Antibody substitutions against a carrier domain-containing protein

The target is a carrier domain-containing protein from Actinomycetes.

Target sequence: MTQTPSAEQISTRVRNTLRSVLGEALDAVADADELRERLGDRFDSLRAVECITRIEEEFGIEVDFVGHDVRYEFASLERIARFVNWQLEDQRAVEGSTAGGH

Starting antibody Fv, with VH and VL each numbered sequentially: VH: EVQLVESGGGLVQPGGSLRLSCAASGFRFSKFSMNWVRQAPGKGLEWVGQIRTKLYDSTTHYAESVKGRFTISRDDSKNSLYLQMNSLKTEDTAVYYCARGPTRKAPANYWGQGTTVTVSS VL: DIVMTQTPLSLSVTPGQPASISCKSSQSLVFLDVLQLLNWVLQKPGQSPQRLIYEASNRASGVPDRFSGSGSGTDFTLKISRVEAEDVGVYYCMQSLTLMTFGQGTKLEIK

In silico complex, binder last:
Amino acid sequence: MTQTPSAEQISTRVRNTLRSVLGEALDAVADADELRERLGDRFDSLRAVECITRIEEEFGIEVDFVGHDVRYEFASLERIARFVNWQLEDQRAVEGSTAGGH
Amino acid sequence: EVQLVESGGGLVQPGGSLRLSCAASGFRFSKFSMNWVRQAPGKGLEWVGQIRTKLYDSTTHYAESVKGRFTISRDDSKNSLYLQMNSLKTEDTAVYYCARGPTRKAPANYWGQGTTVTVSS
Amino acid sequence: DIVMTQTPLSLSVTPGQPASISCKSSQSLVFLDVLQLLNWVLQKPGQSPQRLIYEASNRASGVPDRFSGSGSGTDFTLKISRVEAEDVGVYYCMQSLTLMTFGQGTKLEIK
């Protein structure tokens, strides 16, 4: 079974995944920046859906599809990374709890 | 793979109570919204309610026909979904399914086999 | 609440002939300006529902290409180009934009 990636590994993989969709323009975007504000027309609805798809594939997750939640969670690289980390966190928490055995 | 198994159905009188369970395996249960859907004998599918993930404070939503009488809960540590049914009526007679999601590509892709609730005098 | 209305509620079809089922929603099912969150499921006799079509027109894995979905906004159609005996059951449209709502179902039978 694959180890759960660290928060830093998740952030790196998120940026690389989105770069494959959005291109070099992403290189000037900070993790906390709102993608739509920084990229304008380059982060249109089709590209947003593709980004969601690529993230699902990259991390083996399925995004819970409530419209306003998806809009907030995919608004920035930072938010995407936090969402992915939360999606994977149960594996780390379970592993840590088992190992910790209080 | 993904499995959902409902249990707790049975015969109950009007006004009575019953608690259904759904045991999940084969996926990260805590990361998905979960639903109850029912089907009365000879009728179509009717959504009953949903519980969201802890990310969204496990918020619940209910069909108007059951609001105030039914309560959905989940125990992520046991990979289990529950339906507490109170003040049961004869029109609540149905097969009850638990269902994962929806997600974009798998809306209602995973369903249990159902558990039968009969409300009759 | 989003209301889903299917027509017809019943079909009786000669094997090899086409079938078409209409689904209308009380609200647009467009998400992110491009996704149509309308789904089709089939419940074969004695079975739990199974996925056929998602996002209005995408076939689920393992679904034969004689099934096709189309439509946008509030009007959607499921077509079966040549009905086979294994296609019998009840077809439901289902919206997944806000919670879940099913149409009334369309029972498909072979003549």
């Amino acid at each position: 079974m694959t180890q759960t990636p660290s928060a830093e590994q998740i952030s790196t993989r998120v940026r690389n995944t989105l770069r494959s969709v959005l291109g070099e323009a992403l290189d000037a975007v900070a993790d906390a920046d709102e993608l739509r504000e920084r990229l304008g027309d380059r982060f249109d609805s089709l590209r947003a859906v593709e980004c969601i798809t690529r993230i699902e594939e990259e991390f083996g997750i399925e995004v819970d599809f409530v419209g306003h939640d998806v809009r907030y969670e995919f608004a920035s690289l930072e938010r995407i990374a936090r969402f992915v980390n939360w999606q994977l966190e149960d594996q780390r928490a379970v592993e840590g709890s088992t190992a910790g055995g209080h | 793979e993904v499995q959902l198994v409902e249990s707790g159905g049975g015969l109950v009188q009007p006004g009575g109570s019953l608690r259904l369970s759904c045991a999940a395996s084969g996926f990260r249960f805590s990361k998905f919204s979960m639903n109850w859907v029912r089907q009365a004998p000879g009728k179509g599918l009717e959504w009953v309610g949903q519980i969201r993930t802890k990310l969204y404070d496990s918020t619940t939503h209910y069909a108007e026909s059951v609001k105030g009488r039914f309560t959905i809960s989940r125990d992520d540590s046991k990979n289990s979904l529950y339906l507490q049914m109170n003040s049961l009526k004869t029109e609540d007679t149905a097969v009850y399914y638990c269902a994962r999601g929806p997600t974009r590509k798998a809306p209602a892709n995973y369903w249990g086999q159902g558990t039968t609730v009969t409300v009759s005098s | 609440d989003i209301v889903m209305t299917q027509t017809p509620l019943s079909l009786s079809v000669t094997p090899g002939q086409p079938a078409s089922i209409s689904c209308k929603s009380s609200q647009s099912l467009v998400f992110l300006d491009v996704l149509q969150l309308l789904n089709w499921v089939l419940q074969k006799p004695g079975q739990s529902p199974q996925r056929l079509i998602y996002e209005a027109s995408n076939r689920a894995s393992g679904v034969p290409d004689r099934f096709s979905g189309s439509g946008s906004g509030t009007d959607f159609t499921l077509k079966i180009s040549r009905v086979e005996a294994e296609d019998v059951g009840v077809y439901y449209c289902m919206q997944s934009l806000t919670l879940m709502t099913f149409g009334q179902g369309t029972k498909l039978e072979i003549k």

All structures and effects described here are model predictions, and none has been tested in an experiment.

Q: VL Leu37, in CDR-L1, has no steady contact with the target. What does L37Y do?

A: The modelled interface deteriorates, so the starting design remains the running best. The mutant cannot be placed reliably on the target, leaving the cause unclear.

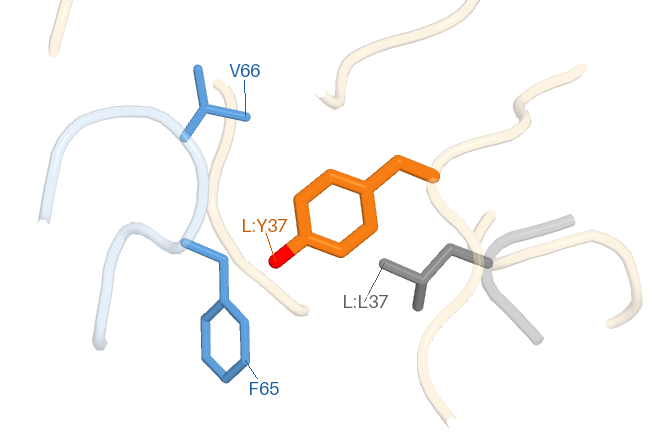
VL L37Y near target Phe65 and Val66, with the old side chain gray, the new one orange and target residues blue. Here and below, any dashes link polar atoms that lie close in one sampled model; the text goes by what most predictions agree on, which may be fewer bonds.

Q: VL Leu35 rests against target Val49 and Phe65. How does L35H fare?

A: It is inferior by the score and is dropped. Its binding position is uncertain, but polar histidine plausibly suits these hydrophobic partners less well than leucine.

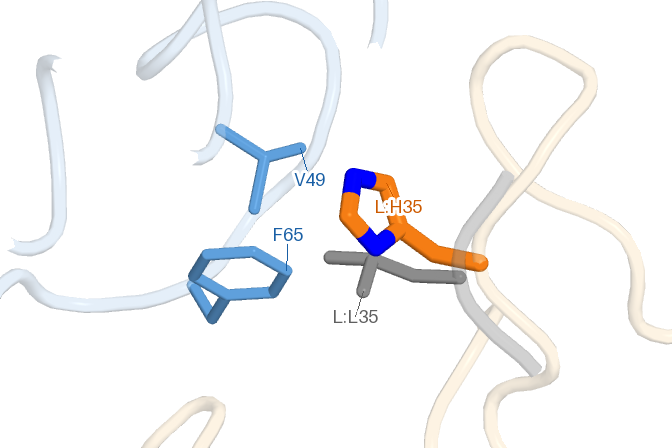
VL L35H, laid onto the earlier design's pose, with target Val49 and Phe65.

Q: VH Ser33, in CDR-H1, hydrogen-bonds to target Asp64. What follows from S33K?

A: The predicted effect is negative, and serine stays. No dependable arrangement emerges. Lysine complements aspartate in charge, but may be too long for a site that serine already reaches.

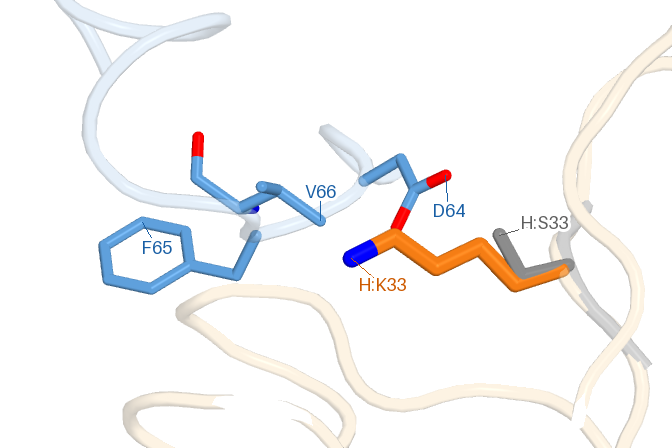
VH S33K, laid onto the earlier design's pose, with target Asp64, Phe65 and Val66.

Q: VH Pro102, in CDR-H3, only grazes target Asp64. What happens with P102L?

A: The modelled interface improves greatly, making this the running best. Leu102 lies against target Val66 and forms a backbone-to-backbone hydrogen bond with target Phe65, while VH Tyr56 gains a hydrogen bond to target Glu73. Leucine probably helps by supplying both a longer nonpolar side chain and the backbone NH that proline lacks.

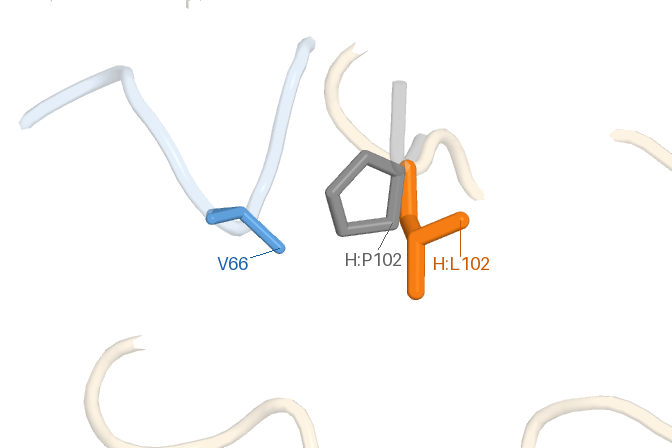
VH P102L beside target Val66.

Q: VH Arg104 hydrogen-bonds to target Thr53 and leans on target Phe65. What does R104V change?

A: The mutant is far inferior by the score and is discarded. Valine keeps the Phe65 contact but not the hydrogen bond. VH Arg28 also loses its bond to the backbone of target Gln87, and VL Val34 loses contact with target Val49. The site seems to need arginine's reach and polar tip.

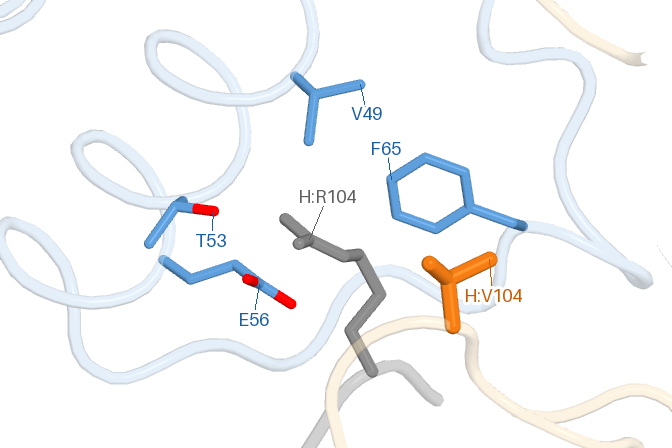
VH R104V with target Val49, Thr53, Glu56 and Phe65.

Q: In the running best, VH Ser30 just brushes target Trp86. How does S30M compare?

A: The modelled interface deteriorates, so serine is retained. Methionine only skims target Trp86 and Gln91, although VL Phe31 gains contact with target Arg71. The longer, flexible side chain may find too little to bury itself against.

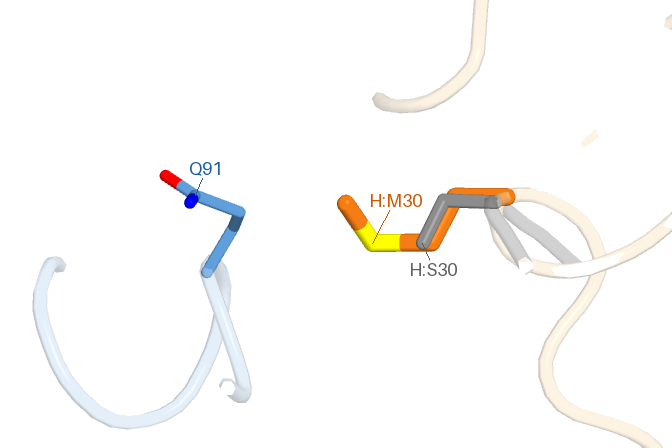
VH S30M near target Gln91.

Q: VH Leu102 contacts target Val66 and bonds to the backbone of target Phe65. What is the effect of L102R?

A: The predicted effect is strongly negative, and leucine stays. Arginine preserves the backbone bond but loses the Val66 contact, suggesting that nonpolar packing matters here in its own right.

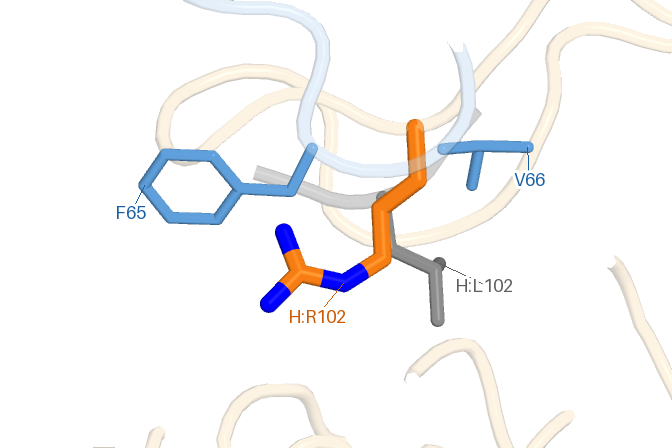
VH L102R with target Phe65 and Val66.

Q: VH Ser30 still makes only glancing contact with target Trp86. What about S30Y?

A: By the score it is much inferior, and it is set aside. The model cannot settle on a placement. Together with the methionine result, this suggests that large side chains fit poorly here.

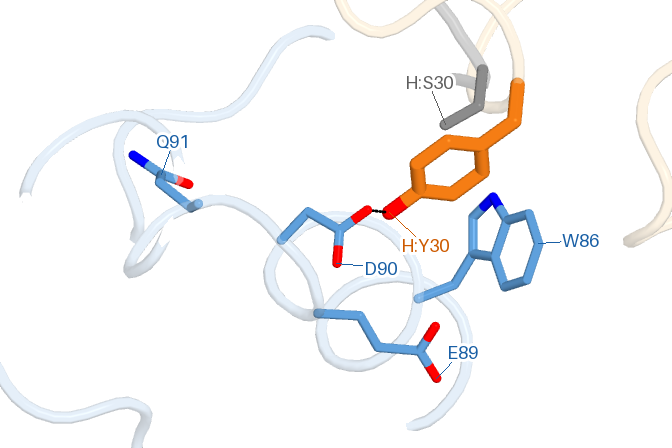
VH S30Y near target Trp86, Glu89, Asp90 and Gln91.

Q: VH Thr53, in CDR-H2, sits against target Trp86. What does T53W bring?

A: The modelled interface deteriorates sharply, so threonine remains. Tryptophan touches target His68, Trp86 and Gln87 and hydrogen-bonds to His68. However, VH Lys31 loses its packing against target Trp86, and VH Arg52 its bond to the backbone of target Gly67. The large ring apparently makes contacts at its neighbours' expense.

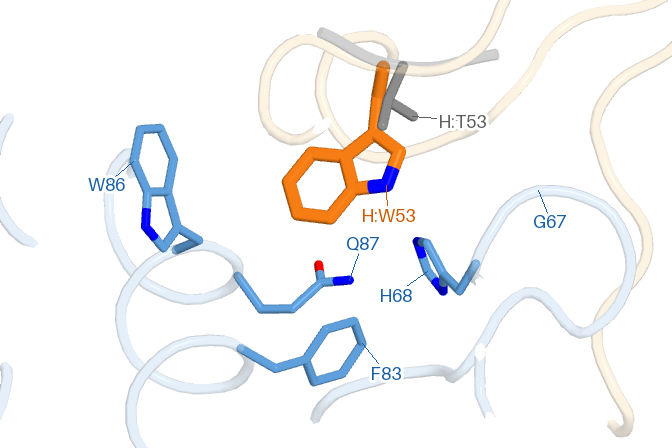
VH T53W among target Gly67, His68, Phe83, Trp86 and Gln87.

Q: VH Lys105, in CDR-H3, has no consistent target partner at this stage. How does K105Y do?

A: It has a large negative predicted effect and is not kept. Without a reliable pose, contacts cannot explain the result.

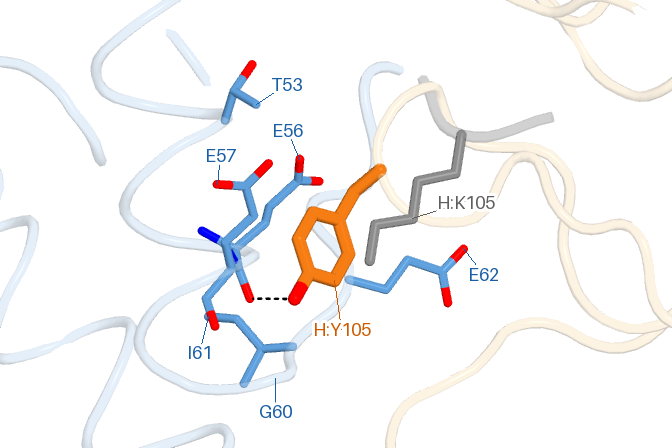
VH K105Y near target Thr53, Glu56, Glu57 and Glu62.

Q: VL Leu35 contacts target Val49 and Phe65. What happens with the substitution L35F?

A: The mutant is inferior by the score, so leucine stays. Phenylalanine keeps both partners, but packing is lost between VL Leu32 and target Val49, and between VH Lys31 and target Trp86. Since histidine is also disfavored, leucine's branched shape may fit better than a flat ring.

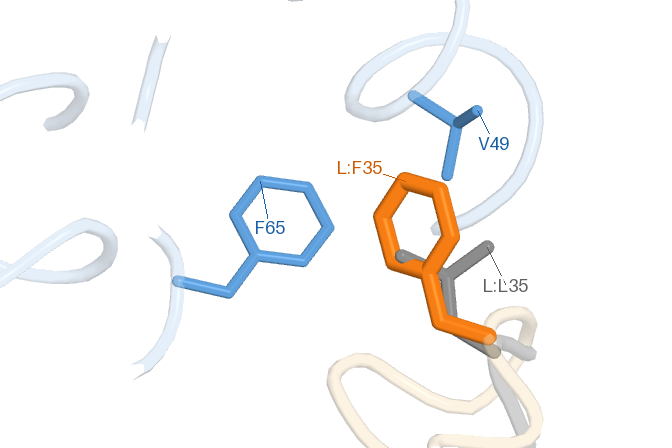
VL L35F with target Val49 and Phe65.

Q: VH Leu55, in CDR-H2, lies against target Phe83 and Trp86. What does L55Y do?

A: This mutant is far superior by the score and becomes the running best, with P102L carried along. Tyrosine keeps both aromatic partners while touching and hydrogen-bonding to target Glu73. VL Met100 also gains contact with target Val66. A ring tipped with a hydroxyl likely suits this aromatic patch with its acidic edge.

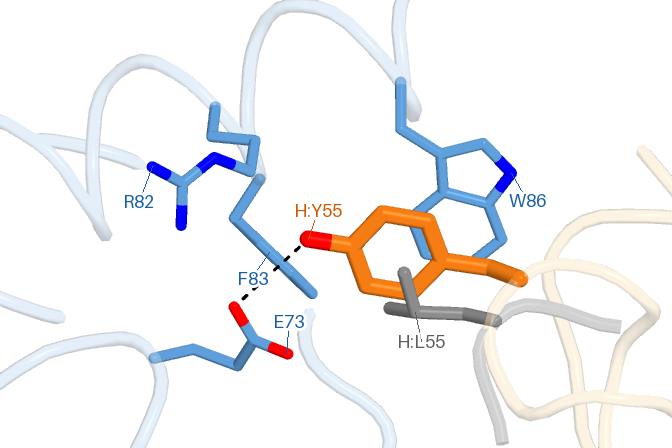
VH L55Y with target Glu73, Arg82, Phe83 and Trp86.

Q: VH Lys105 now rests against target Glu56. What follows from K105S?

A: The modelled interface rates about the same, and the running best stands. Serine makes no steady target contact, so the lysine's contact probably contributes little.

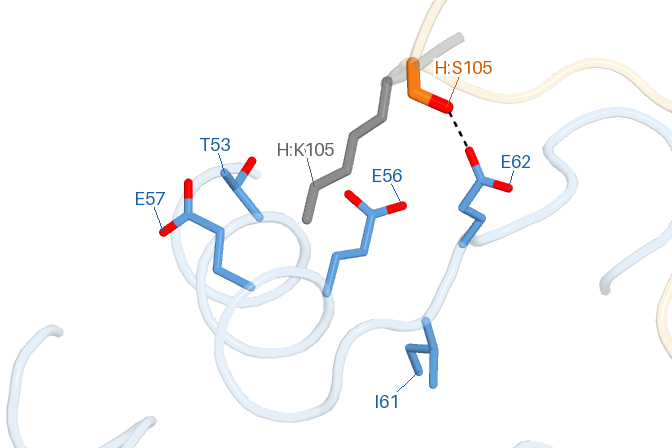
VH K105S near target Glu56, Glu57, Ile61 and Glu62.

Q: With VH Lys105 still against target Glu56, how does K105N compare?

A: The predicted effect is roughly neutral, and lysine is kept. Asparagine also lacks a steady partner. The position seems to tolerate smaller polar residues, whereas tyrosine, tried on an earlier design, may be too bulky.

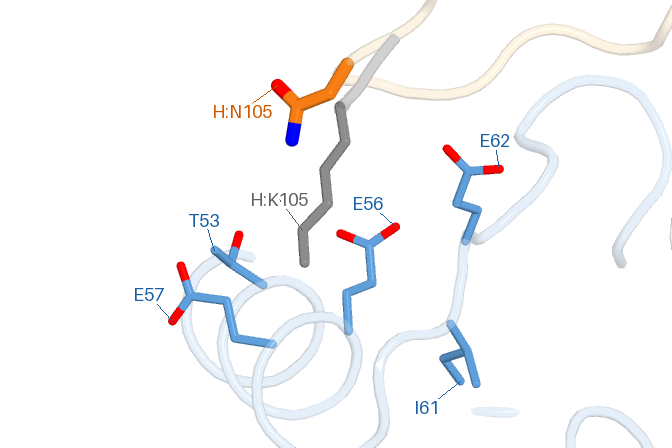
VH K105N near target Glu56, Glu57, Ile61 and Glu62.

Q: VH Lys31 lies along target Trp86 and Gln87, hydrogen-bonds to the Trp86 backbone, and bonds through its own backbone to target His68. What does K31Y do?

A: The modelled interface deteriorates markedly, and the mutant is dropped. Tyrosine keeps the His68 bond but leaves Trp86. It touches target Gln87, Asp90 and Gln91, hydrogen-bonding to Gln91 and the Gln87 backbone. VH Arg28 gains contact with target Gln91, while VL Met100 loses target Val66. The new contacts apparently cannot replace those with Trp86.

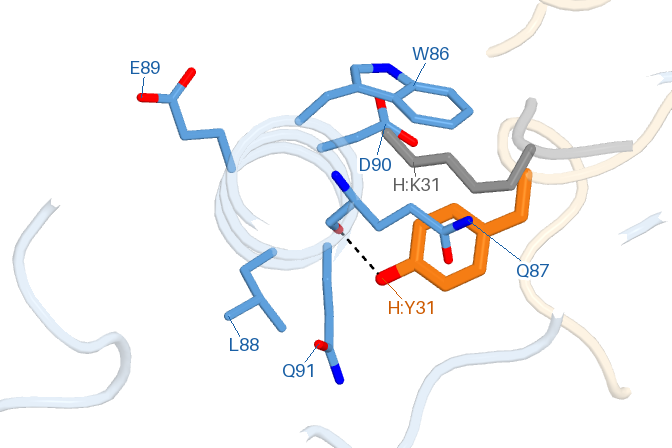
VH K31Y with target Trp86, Gln87, Asp90 and Gln91.

Q: VH Lys31 has those same contacts with target His68, Trp86 and Gln87. How does K31F fare?

A: It too is far inferior by the score, so lysine stays. Phenylalanine retains the His68 bond and touches target Gln87, Asp90 and Gln91, and VH Arg28 again meets Gln91. Both rings give up Trp86 and remove a positive charge near Asp90, which may explain their shared outcome.

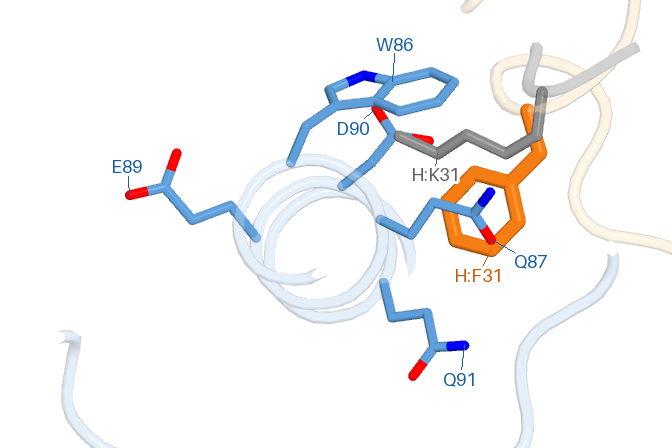
VH K31F with target Trp86, Gln87, Asp90 and Gln91.

Q: VH Ala106, in CDR-H3, scarcely reaches target Glu62. What is the effect of A106P?

A: The predicted effect is positive, and the mutant becomes the running best. Proline settles against Glu62, and VH Arg28 gains contact with target Gln91. The ring may fill a small gap and stiffen the loop.

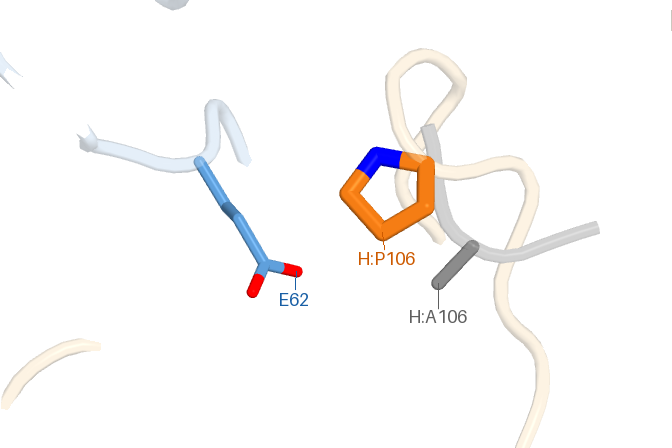
VH A106P beside target Glu62.

The best design overall carries VH L55Y, P102L and A106P. It is far superior to the start by the score, and its interface is predicted with confidence.

Final sequence: VH: EVQLVESGGGLVQPGGSLRLSCAASGFRFSKFSMNWVRQAPGKGLEWVGQIRTKYYDSTTHYAESVKGRFTISRDDSKNSLYLQMNSLKTEDTAVYYCARGLTRKPPANYWGQGTTVTVSS VL: DIVMTQTPLSLSVTPGQPASISCKSSQSLVFLDVLQLLNWVLQKPGQSPQRLIYEASNRASGVPDRFSGSGSGTDFTLKISRVEAEDVGVYYCMQSLTLMTFGQGTKLEIK

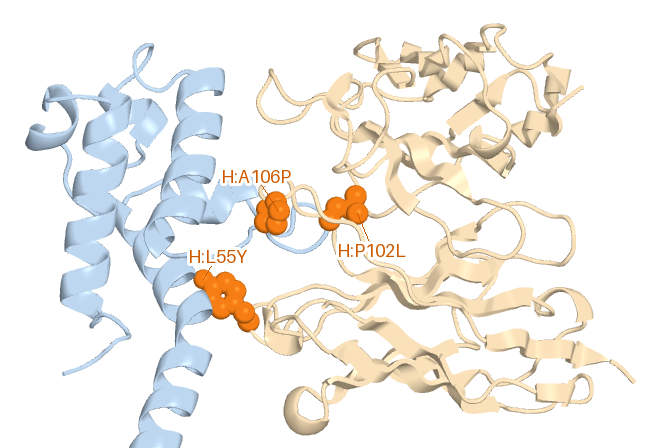
The final complex, with the target pale blue, the binder pale orange and the side chains changed by VH L55Y, P102L and A106P as orange spheres.

Against this target, the predictions favor a close fit along its loop from Glu62 to Asp69. VH Leu102 supplies nonpolar packing and a backbone hydrogen bond, VH Pro106 a compact ring, and VH Ser33 a short polar partner for target Asp64. VH Arg100 and Arg52, neither of them varied, form salt bridges with target Glu62 and Asp69, respectively.

On the surrounding helices, the predictions favor a hydrogen-bonding aromatic at VH 55 to span target Glu73 and Trp86, and lysine at VH 31, which in the final model lies along target Trp86 and pairs with Asp90. They also prefer long, polar arginine at VH 104 for target Thr53, and aliphatic leucine at VL 35 for target Val49.

They disfavor large side chains at VH 30, 33 and 53, aromatic rings at VH 31 and VL 35, tyrosine at VH 105 and VL 37, arginine at VH 102 and valine at VH 104. Added bulk appears most useful where it extends the interface while preserving the contacts already there.